# Reading a nanobody interface with excinuclease ABC subunit C

The target is excinuclease ABC subunit C from Sphingomonadaceae, possibly just one domain of it: MKRAYLYIMTNKPFGTLYIGMTNTLPARIFQHKNGTGSDFCRKNGLDRLVYIEEYSSPHEAIRREKAMKAWKRRWKTDLIIKANPGWRDLWDDLNA

The starting binder is a nanobody (VHH): EVQLVESGGGLVQAGGSLRLSCVASGIRFRFVVMAWYRQPPGNERDWVATIFLRLINYADSVKGRFTVSRDNAKNTLYLQMNSLEPEDTATYYCWDSRHEIWGQGTLVTVSS

Predicted starting complex, target first:
Amino acid sequence: MKRAYLYIMTNKPFGTLYIGMTNTLPARIFQHKNGTGSDFCRKNGLDRLVYIEEYSSPHEAIRREKAMKAWKRRWKTDLIIKANPGWRDLWDDLNA
Amino acid sequence: EVQLVESGGGLVQAGGSLRLSCVASGIRFRFVVMAWYRQPPGNERDWVATIFLRLINYADSVKGRFTVSRDNAKNTLYLQMNSLEPEDTATYYCWDSRHEIWGQGTLVTVSS
Repeated sequence: MKRAYLYIMTNKPFGTLYIGMTNTLPARIFQHKNGTGSDFCRKNGLDRLVYIEEYSSPHEAIRREKAMKAWKRRWKTDLIIKANPGWRDLWDDLNA
Repeated sequence: EVQLVESGGGLVQAGGSLRLSCVASGIRFRFVVMAWYRQPPGNERDWVATIFLRLINYADSVKGRFTVSRDNAKNTLYLQMNSLEPEDTATYYCWDSRHEIWGQGTLVTVSS
């Protein structure tokens, strides 16, 4: 089964949020960090990975991504705070 | 189907300890947020603690007394509760962010 990941990028605590999904998490986050990912992330300097959810299929991740993009901003920031209250960049956790 | 099953609750004297377990069925995942909540009798659910990767956070009311840990091989989340107080009396639930599901809960009663 293919793994899939929903993730959230930001520029700072309580900053601009980008929600994405990928099956190649380290590669995709690297693209965002070096400016070759989404134009939105590059334009807004969103280079900090602050939230991840892992799924057993791309369909589940896509469904979650669509749902979360429709959430109120507060619901998204509350989820991030619950998981990562320091808004720490999780990049190093991908390489551990 | 993903299910969460809490266990380990019971009656304990103030100052005592209990260890709660939450076993998650299904495929083990590395990147999942799990949490403990509690619902005191007649009140709403309150957040207790969250674990995500190596990040662990506690509500102020339980810091220093409660410890969360995870055994990924057993797909089990633990809550070690020490120095229990009557105010800790509640039904304790675990929670999983992937499906926003709740377990059935396990009752902890702390007597004076």

Residues are numbered sequentially along each chain, without an antibody numbering scheme. All structures and binding effects here are computed, and none is measured.

The site on the target includes a strand running from Val50 to Tyr55, helical residues such as Leu79, Lys82, Ala83, Leu90 and Asp93, and the loop residues Asn84 and Pro85. The binder's CDR1 and CDR3 loops meet the strand, while CDR2 reaches the stretch from Lys82 to Asp93. Each candidate is built on the current lead, initially the starting binder, and compared with it.

## N57T and H99R

Can the N57T, H99R candidate out-bind the current lead?

Result: No, it is predicted to fall short, and the lead stays. In the lead, CDR2's Asn57 rests against target Pro85, and CDR3's His99 grazes target Glu60. The candidate cannot be placed reliably, so neither change can be singled out.

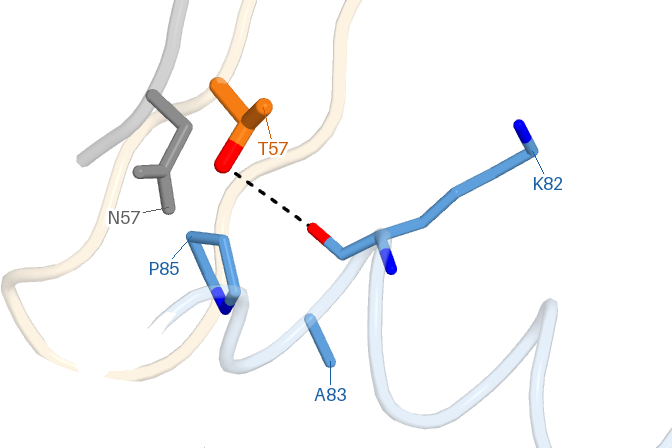
N57T is shown near target Lys82, Ala83 and Pro85, with the old side chain gray, the new one orange and target residues blue. Here and below, any dashes link polar atoms that lie close in one sampled model; the description keeps to bonds found in a majority of the models.

## F31L and F52P

Would you keep the F31L, F52P candidate or drop it?

Result: Drop it; predicted binding suffers. CDR1's Phe31 lies against target Tyr5, Ile52, Glu54 and Leu94, and CDR2's Phe52 against target Ile52, Ala83 and Leu90. The candidate's position is uncertain, but removing both rings plausibly strips away much of the hydrophobic contact.

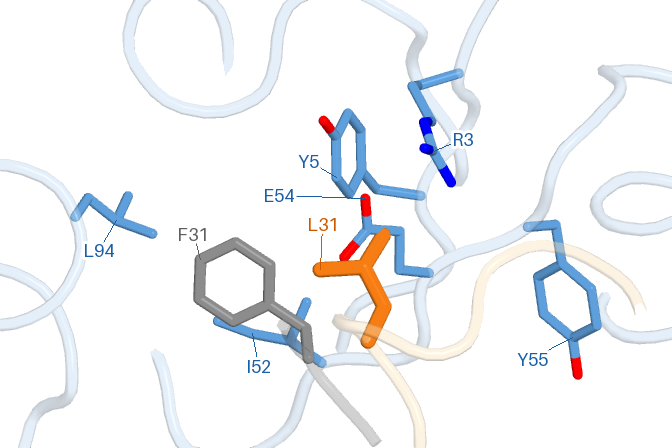
F31L is laid onto the lead's pose near target Tyr5, Ile52, Glu54 and Leu94.

## L55H and N57L

Would L55H with N57L likely compromise the binder's hold?

Result: Yes, the predicted hold weakens, so the lead stays. Binder Leu55 and Asn57 sit against the target loop at Asn84 and Pro85. The changes make the first more polar and the second greasier, but no dependable binding geometry emerges to show which matters.

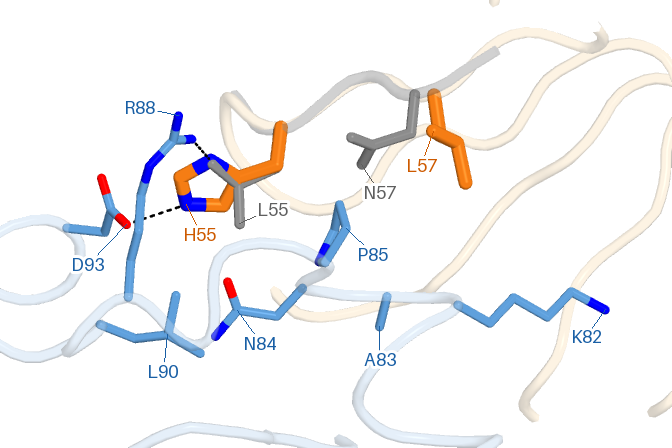
L55H and N57L are shown near target Asn84, Pro85 and Arg88.

## F31L and L55W

Do F31L and L55W make the binder stick better?

Result: No, predicted binding gets worse, and the lead is unchanged. Binder position 31 gives up its ring beside target Tyr5, while position 55 gains a bulky one where leucine met target Asn84. Either could disturb the fit, and the modelled arrangement is too uncertain to tell.

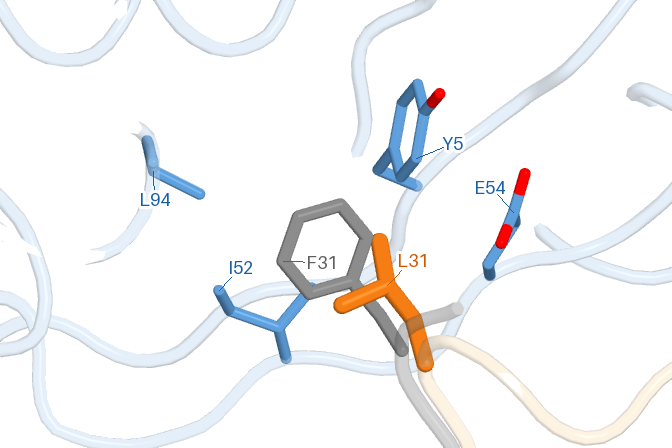
F31L is shown with target Tyr5, Ile52, Glu54 and Leu94.

## F31I and R98Y

Can F31I with R98Y out-bind the current lead?

Result: No, it falls short in the prediction and is set aside. CDR3's Arg98 lies along target Tyr55 and hydrogen-bonds to it through the backbone. The new contacts cannot be read with confidence, though the repeated losses suggest that a branched aliphatic chain substitutes poorly for binder Phe31.

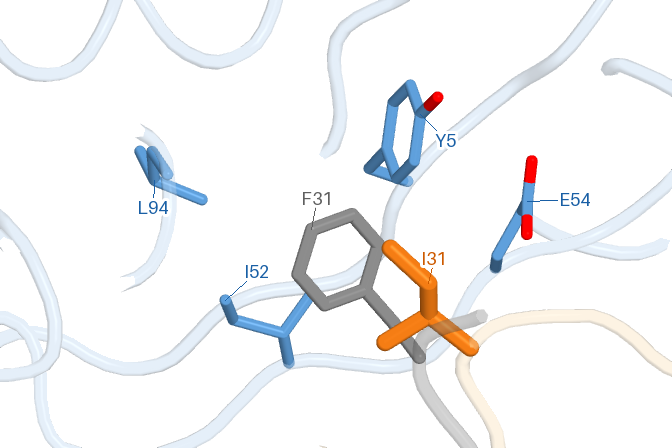
F31I is shown with target Tyr5, Ile52, Glu54 and Leu94.

## T50S and L55R

Would you keep or drop T50S with L55R?

Result: Either way; predicted binding hardly shifts, so the lead stays. In CDR2, Ser50 keeps threonine's hydrogen bond to the backbone of target Lys82 but loses its close packing there. Binder Arg55 forms a salt bridge with target Asp93, while binder Arg54 loses its own. The bridge simply changes hands, and the newcomer sits near the target's like-charged Arg88.

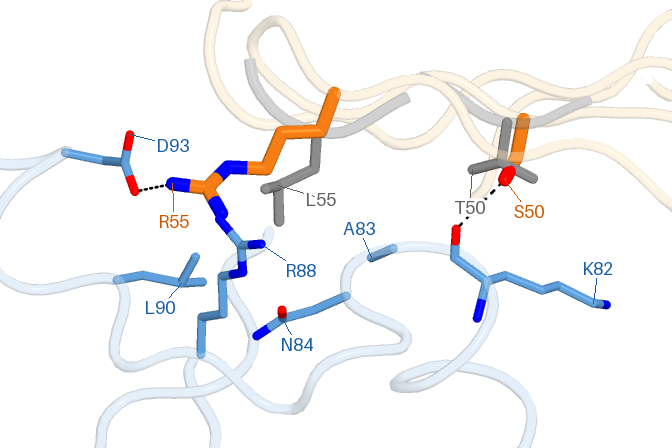
L55R and T50S are shown near target Lys82, Asn84, Arg88 and Asp93.

## S97L and R98P

Would S97L with R98P likely compromise the hold?

Result: Unlikely; the hold is predicted to tighten, and this becomes the current lead. In CDR3, Ser97's backbone hydrogen bond to target Arg64 gives way to Leu97 nestling against target Leu79. Binder Pro98 meets target Glu53 and keeps the backbone bond to Tyr55. Added hydrophobic contact, and perhaps a stiffer loop, seem to outweigh the loss of binder Glu100's salt bridge with target Arg64.

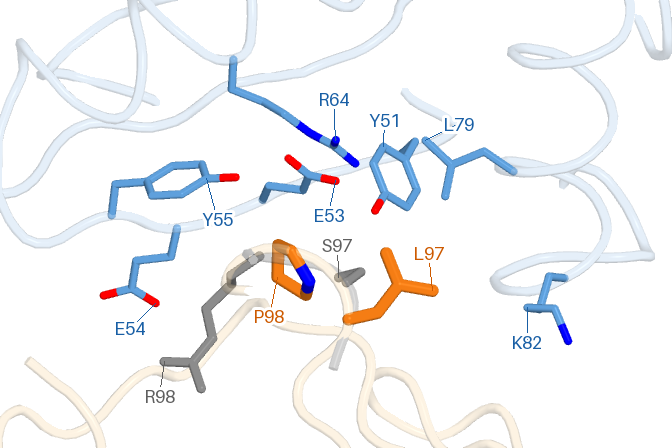
S97L and R98P are shown with target Glu53, Tyr55, Arg64 and Leu79.

## V33I and L55I

Do V33I and L55I make the binder stick better?

Result: Yes, predicted binding improves, and both are carried forward. CDR1's Val33 touched target Tyr51 and Ala83; the larger Ile33 touches Lys82 and Ala83, while binder Phe52 picks up Tyr51. Binder Ile55 stays against target Asn84. Snugger filling around target Ala83 is plausible, though the two changes cannot be separated.

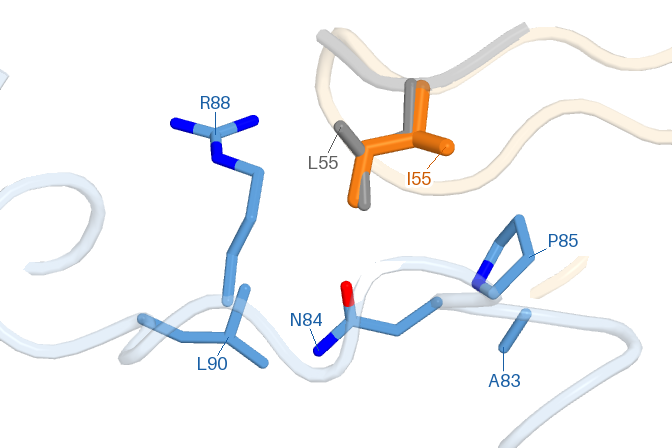
L55I is shown near target Ala83, Asn84 and Pro85.

## I56L and H99R

Can I56L with H99R out-bind the current lead?

Result: No, it is predicted to fall short and is not kept. CDR2 position 56 has no lasting target contact with either side chain. Binder Arg99, like the lead's histidine, hydrogen-bonds to the backbone of target Glu54 and leans on Tyr55. Elsewhere, binder Phe29 loses touch with both, and binder Arg28 trades its backbone bond to target Arg3 for a like-charge encounter. These shifts may contribute.

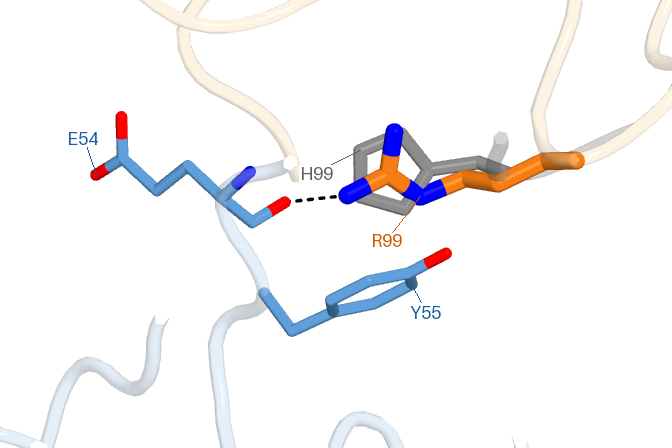
H99R is shown with target Glu54 and Tyr55.

## F31R and I33R

Would you keep or drop F31R with I33R?

Result: Drop it; predicted binding suffers badly. Binder Phe31 and Ile33 cover largely nonpolar surface, including target Ile52, Leu94 and Ala83. No trustworthy placement is found for the candidate, but burying two positive charges there would probably be costly.

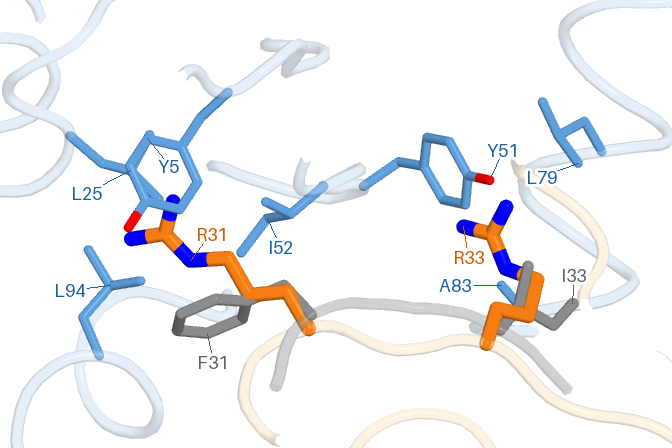
F31R and I33R are laid onto the lead's pose near target Tyr5, Tyr51, Ile52 and Ala83.

## M34L and H99R

Would M34L with H99R likely compromise the hold?

Result: Unlikely; the predicted hold tightens, and this becomes the current lead. CDR1 position 34 makes no sustained target contact before or after. Binder Arg99 keeps the bond to target Glu54's backbone but leaves Tyr55. Binder Phe29 and Arg28 shift as they did with I56L, except that Arg28 now also gains a salt bridge with target Glu54. That bridge may help, but since H99R appears in both gains and losses, it cannot take the credit alone.

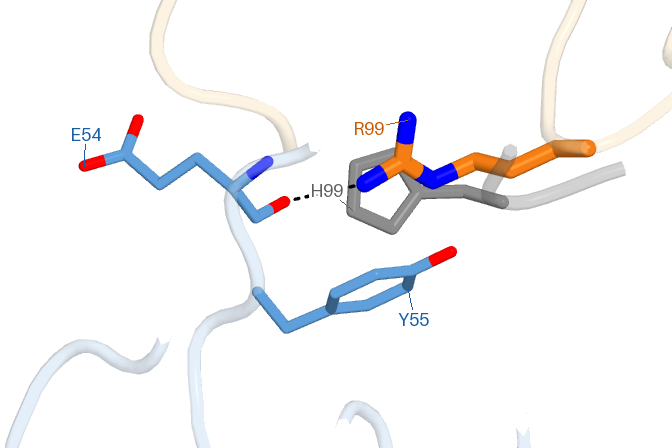
H99R is shown beside target Glu54 and Tyr55.

## R54Q and L97F

Do R54Q and L97F make the binder stick better?

Result: No, predicted binding gets much worse, and the lead stays. CDR2's Gln54 escapes the like charge of target Arg88 and still touches Asp93, but cannot form arginine's salt bridge. Binder Phe97 meets target Leu79 and Lys82, as leucine now does. The lost charge pair is the visible cost, though the larger ring may also fit poorly.

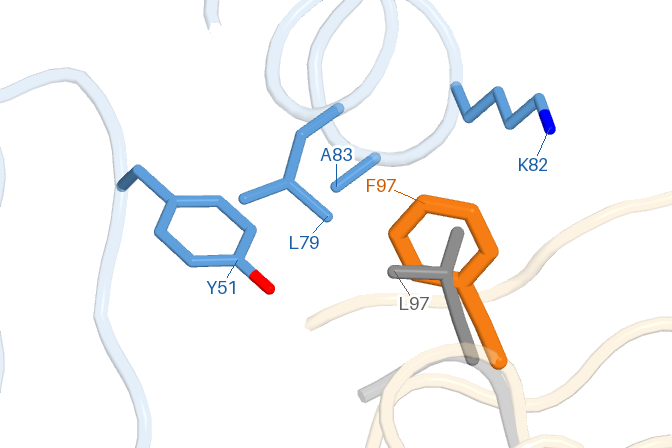
L97F is shown with target Tyr51, Leu79, Lys82 and Ala83.

## R54H and P98V

Can R54H with P98V out-bind the current lead?

Result: No, it falls short in the prediction and is set aside. Binder His54 offers target Asp93 a hydrogen bond in place of the salt bridge. Binder Val98 still touches target Glu53, but neighboring Arg99 loses its bond to the target's Glu54 backbone. Weaker charge pairing and a looser CDR3 could both contribute.

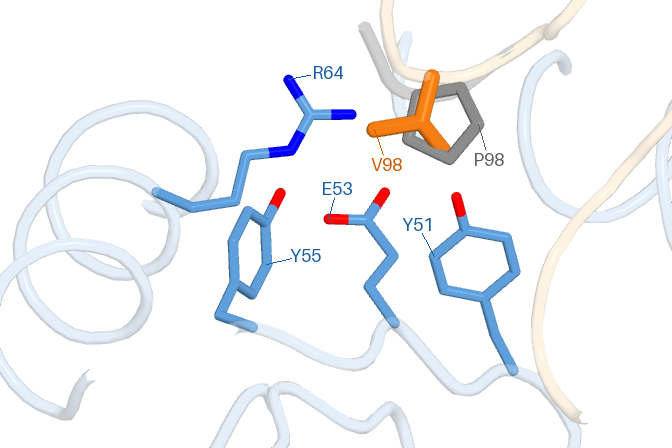
P98V is shown with target Tyr51, Glu53, Tyr55 and Arg64.

## I33V and F52L

Would you keep or drop I33V with F52L?

Result: Drop it; predicted binding falls sharply. Binder Ile33, which in this lead touches target Tyr51 and Ala83, keeps only Ala83 as valine. Binder Leu52 retains target Leu90 but loses Ile52 and Ala83. Shrinking both side chains probably leaves this patch underfilled, despite new contacts from binder Arg54 and Ile55.

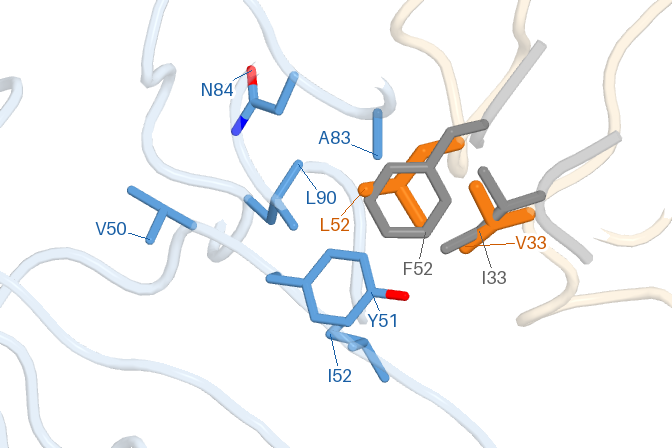
F52L and I33V are shown with target Tyr51, Ile52, Ala83 and Leu90.

## L97W and P98L

Would L97W with P98L likely compromise the hold?

Result: Yes, and severely in the prediction, so the lead stays. Binder Trp97 keeps target Lys82 but loses Leu79, while binder Leu98 still meets target Glu53. Farther off, binder Ile33, Phe52 and Asn57 lose target Tyr51, Leu90 and Pro85, respectively. This suggests that the bulkier CDR3 nudges the whole binder out of position.

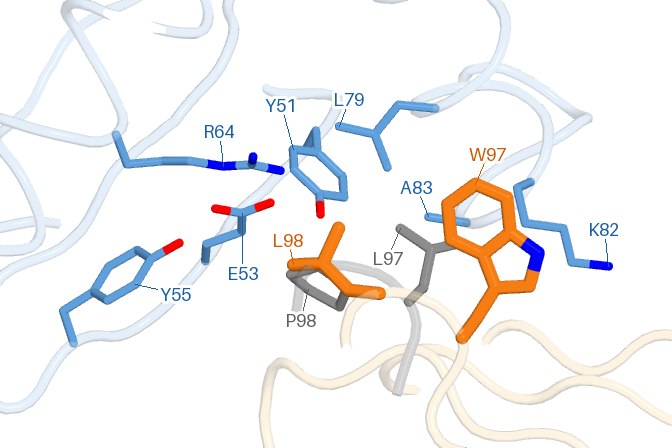
P98L and L97W are shown with target Glu53, Tyr55, Leu79 and Lys82.

## R30W and I33L

Do R30W and I33L make the binder stick better?

Result: No, predicted binding is far worse, and neither is kept. CDR1's Arg30 hydrogen-bonds to the backbone of target Asp93, whereas tryptophan only skims Asp93 and Ala96. Binder Leu33 shifts from target Tyr51 toward Lys82, and binder Leu97 loses target Leu79 and Lys82. Both the missing bond and the disturbed packing are plausible costs.

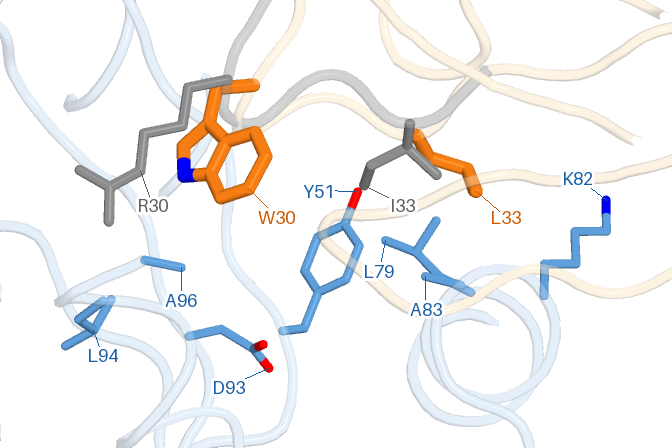
I33L and R30W are shown with target Tyr51, Lys82, Ala83 and Asp93.

## F31M and P98M

Can F31M with P98M out-bind the current lead?

Result: No, it is predicted to fall far short, and the lead stays. Binder Met31 keeps target Tyr5 and Glu54 but loses the hydrophobic Ile52 and Leu94. Binder Met98 adds target Tyr55 to its Glu53 contact, yet binder Arg99 again loses its hydrogen bond. Flexible chains seem poor stand-ins for these two rings.

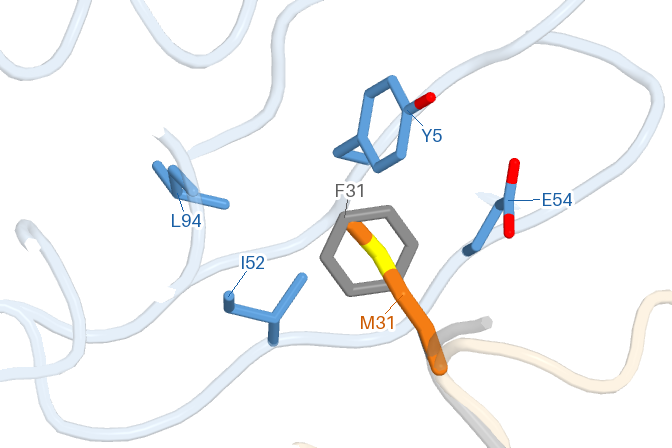
F31M is shown with target Tyr5, Ile52, Glu54 and Leu94.

## I55L and R99V

Would you keep or drop I55L with R99V?

Result: Drop it; predicted binding suffers heavily, and the candidate cannot be positioned reliably. Binder position 55, beside target Asn84, returns to a leucine that earlier leads accommodated. Suspicion therefore leans toward binder Val99, whose side chain cannot hydrogen-bond to target Glu54's backbone, though this remains an inference.

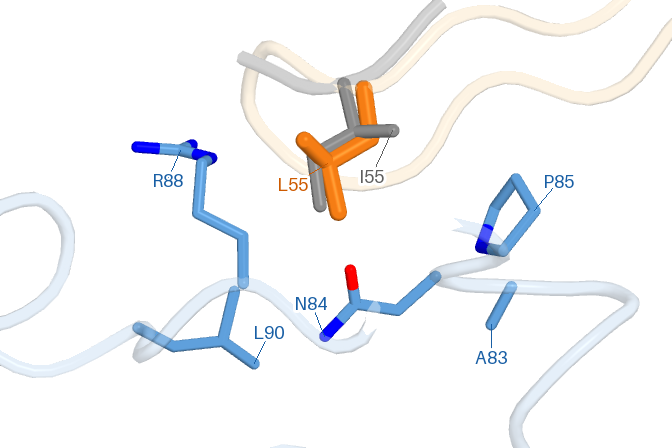
I55L is shown near target Ala83, Asn84 and Pro85.

## The best design and what the target wants

The best design carries V33I, M34L, L55I, S97L, R98P and H99R. It is predicted to bind far better than the starting binder, with a confidently modelled interface.

Its sequence is: EVQLVESGGGLVQAGGSLRLSCVASGIRFRFVILAWYRQPPGNERDWVATIFLRIINYADSVKGRFTVSRDNAKNTLYLQMNSLEPEDTATYYCWDLPREIWGQGTLVTVSS

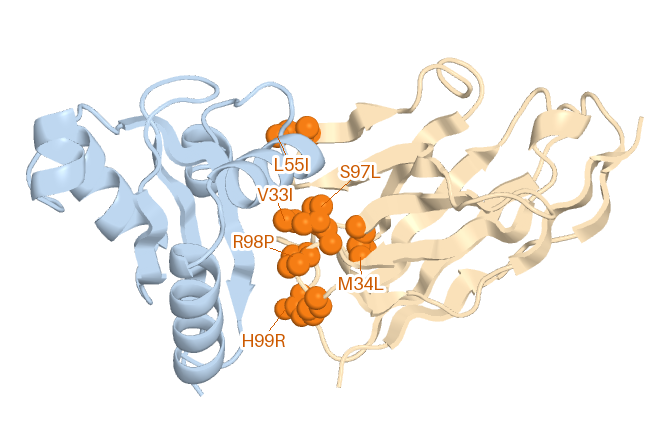
The whole final complex is shown with the target pale blue, the binder pale orange and side chains that differ from the start as orange spheres.

Because every candidate pairs two changes, preferences at single positions are inferences. The predictions favor a hydrophobic center, with binder Phe31 against target Tyr5, Ile52 and Leu94, and binder Phe52 against target Ile52, Ala83 and Leu90. Around it, they favor medium aliphatic side chains: binder Ile33 by target Tyr51 and Ala83, Ile55 by target Asn84, and Leu97 by target Leu79 and Lys82. Binder Pro98 suits the spot beside target Glu53.

At the rim, they favor polar partners for target Asp93 and Glu54. Binder Arg54 and Arg28 supply the respective salt bridges, while binder Arg30 and Arg99 hydrogen-bond to the backbone of those same residues.

The predictions argue against replacing either central phenylalanine, putting charge into the hydrophobic center, placing large aromatics at binder position 97, exchanging Pro98 for another nonpolar residue, or giving up the polar links to target Asp93 and Glu54.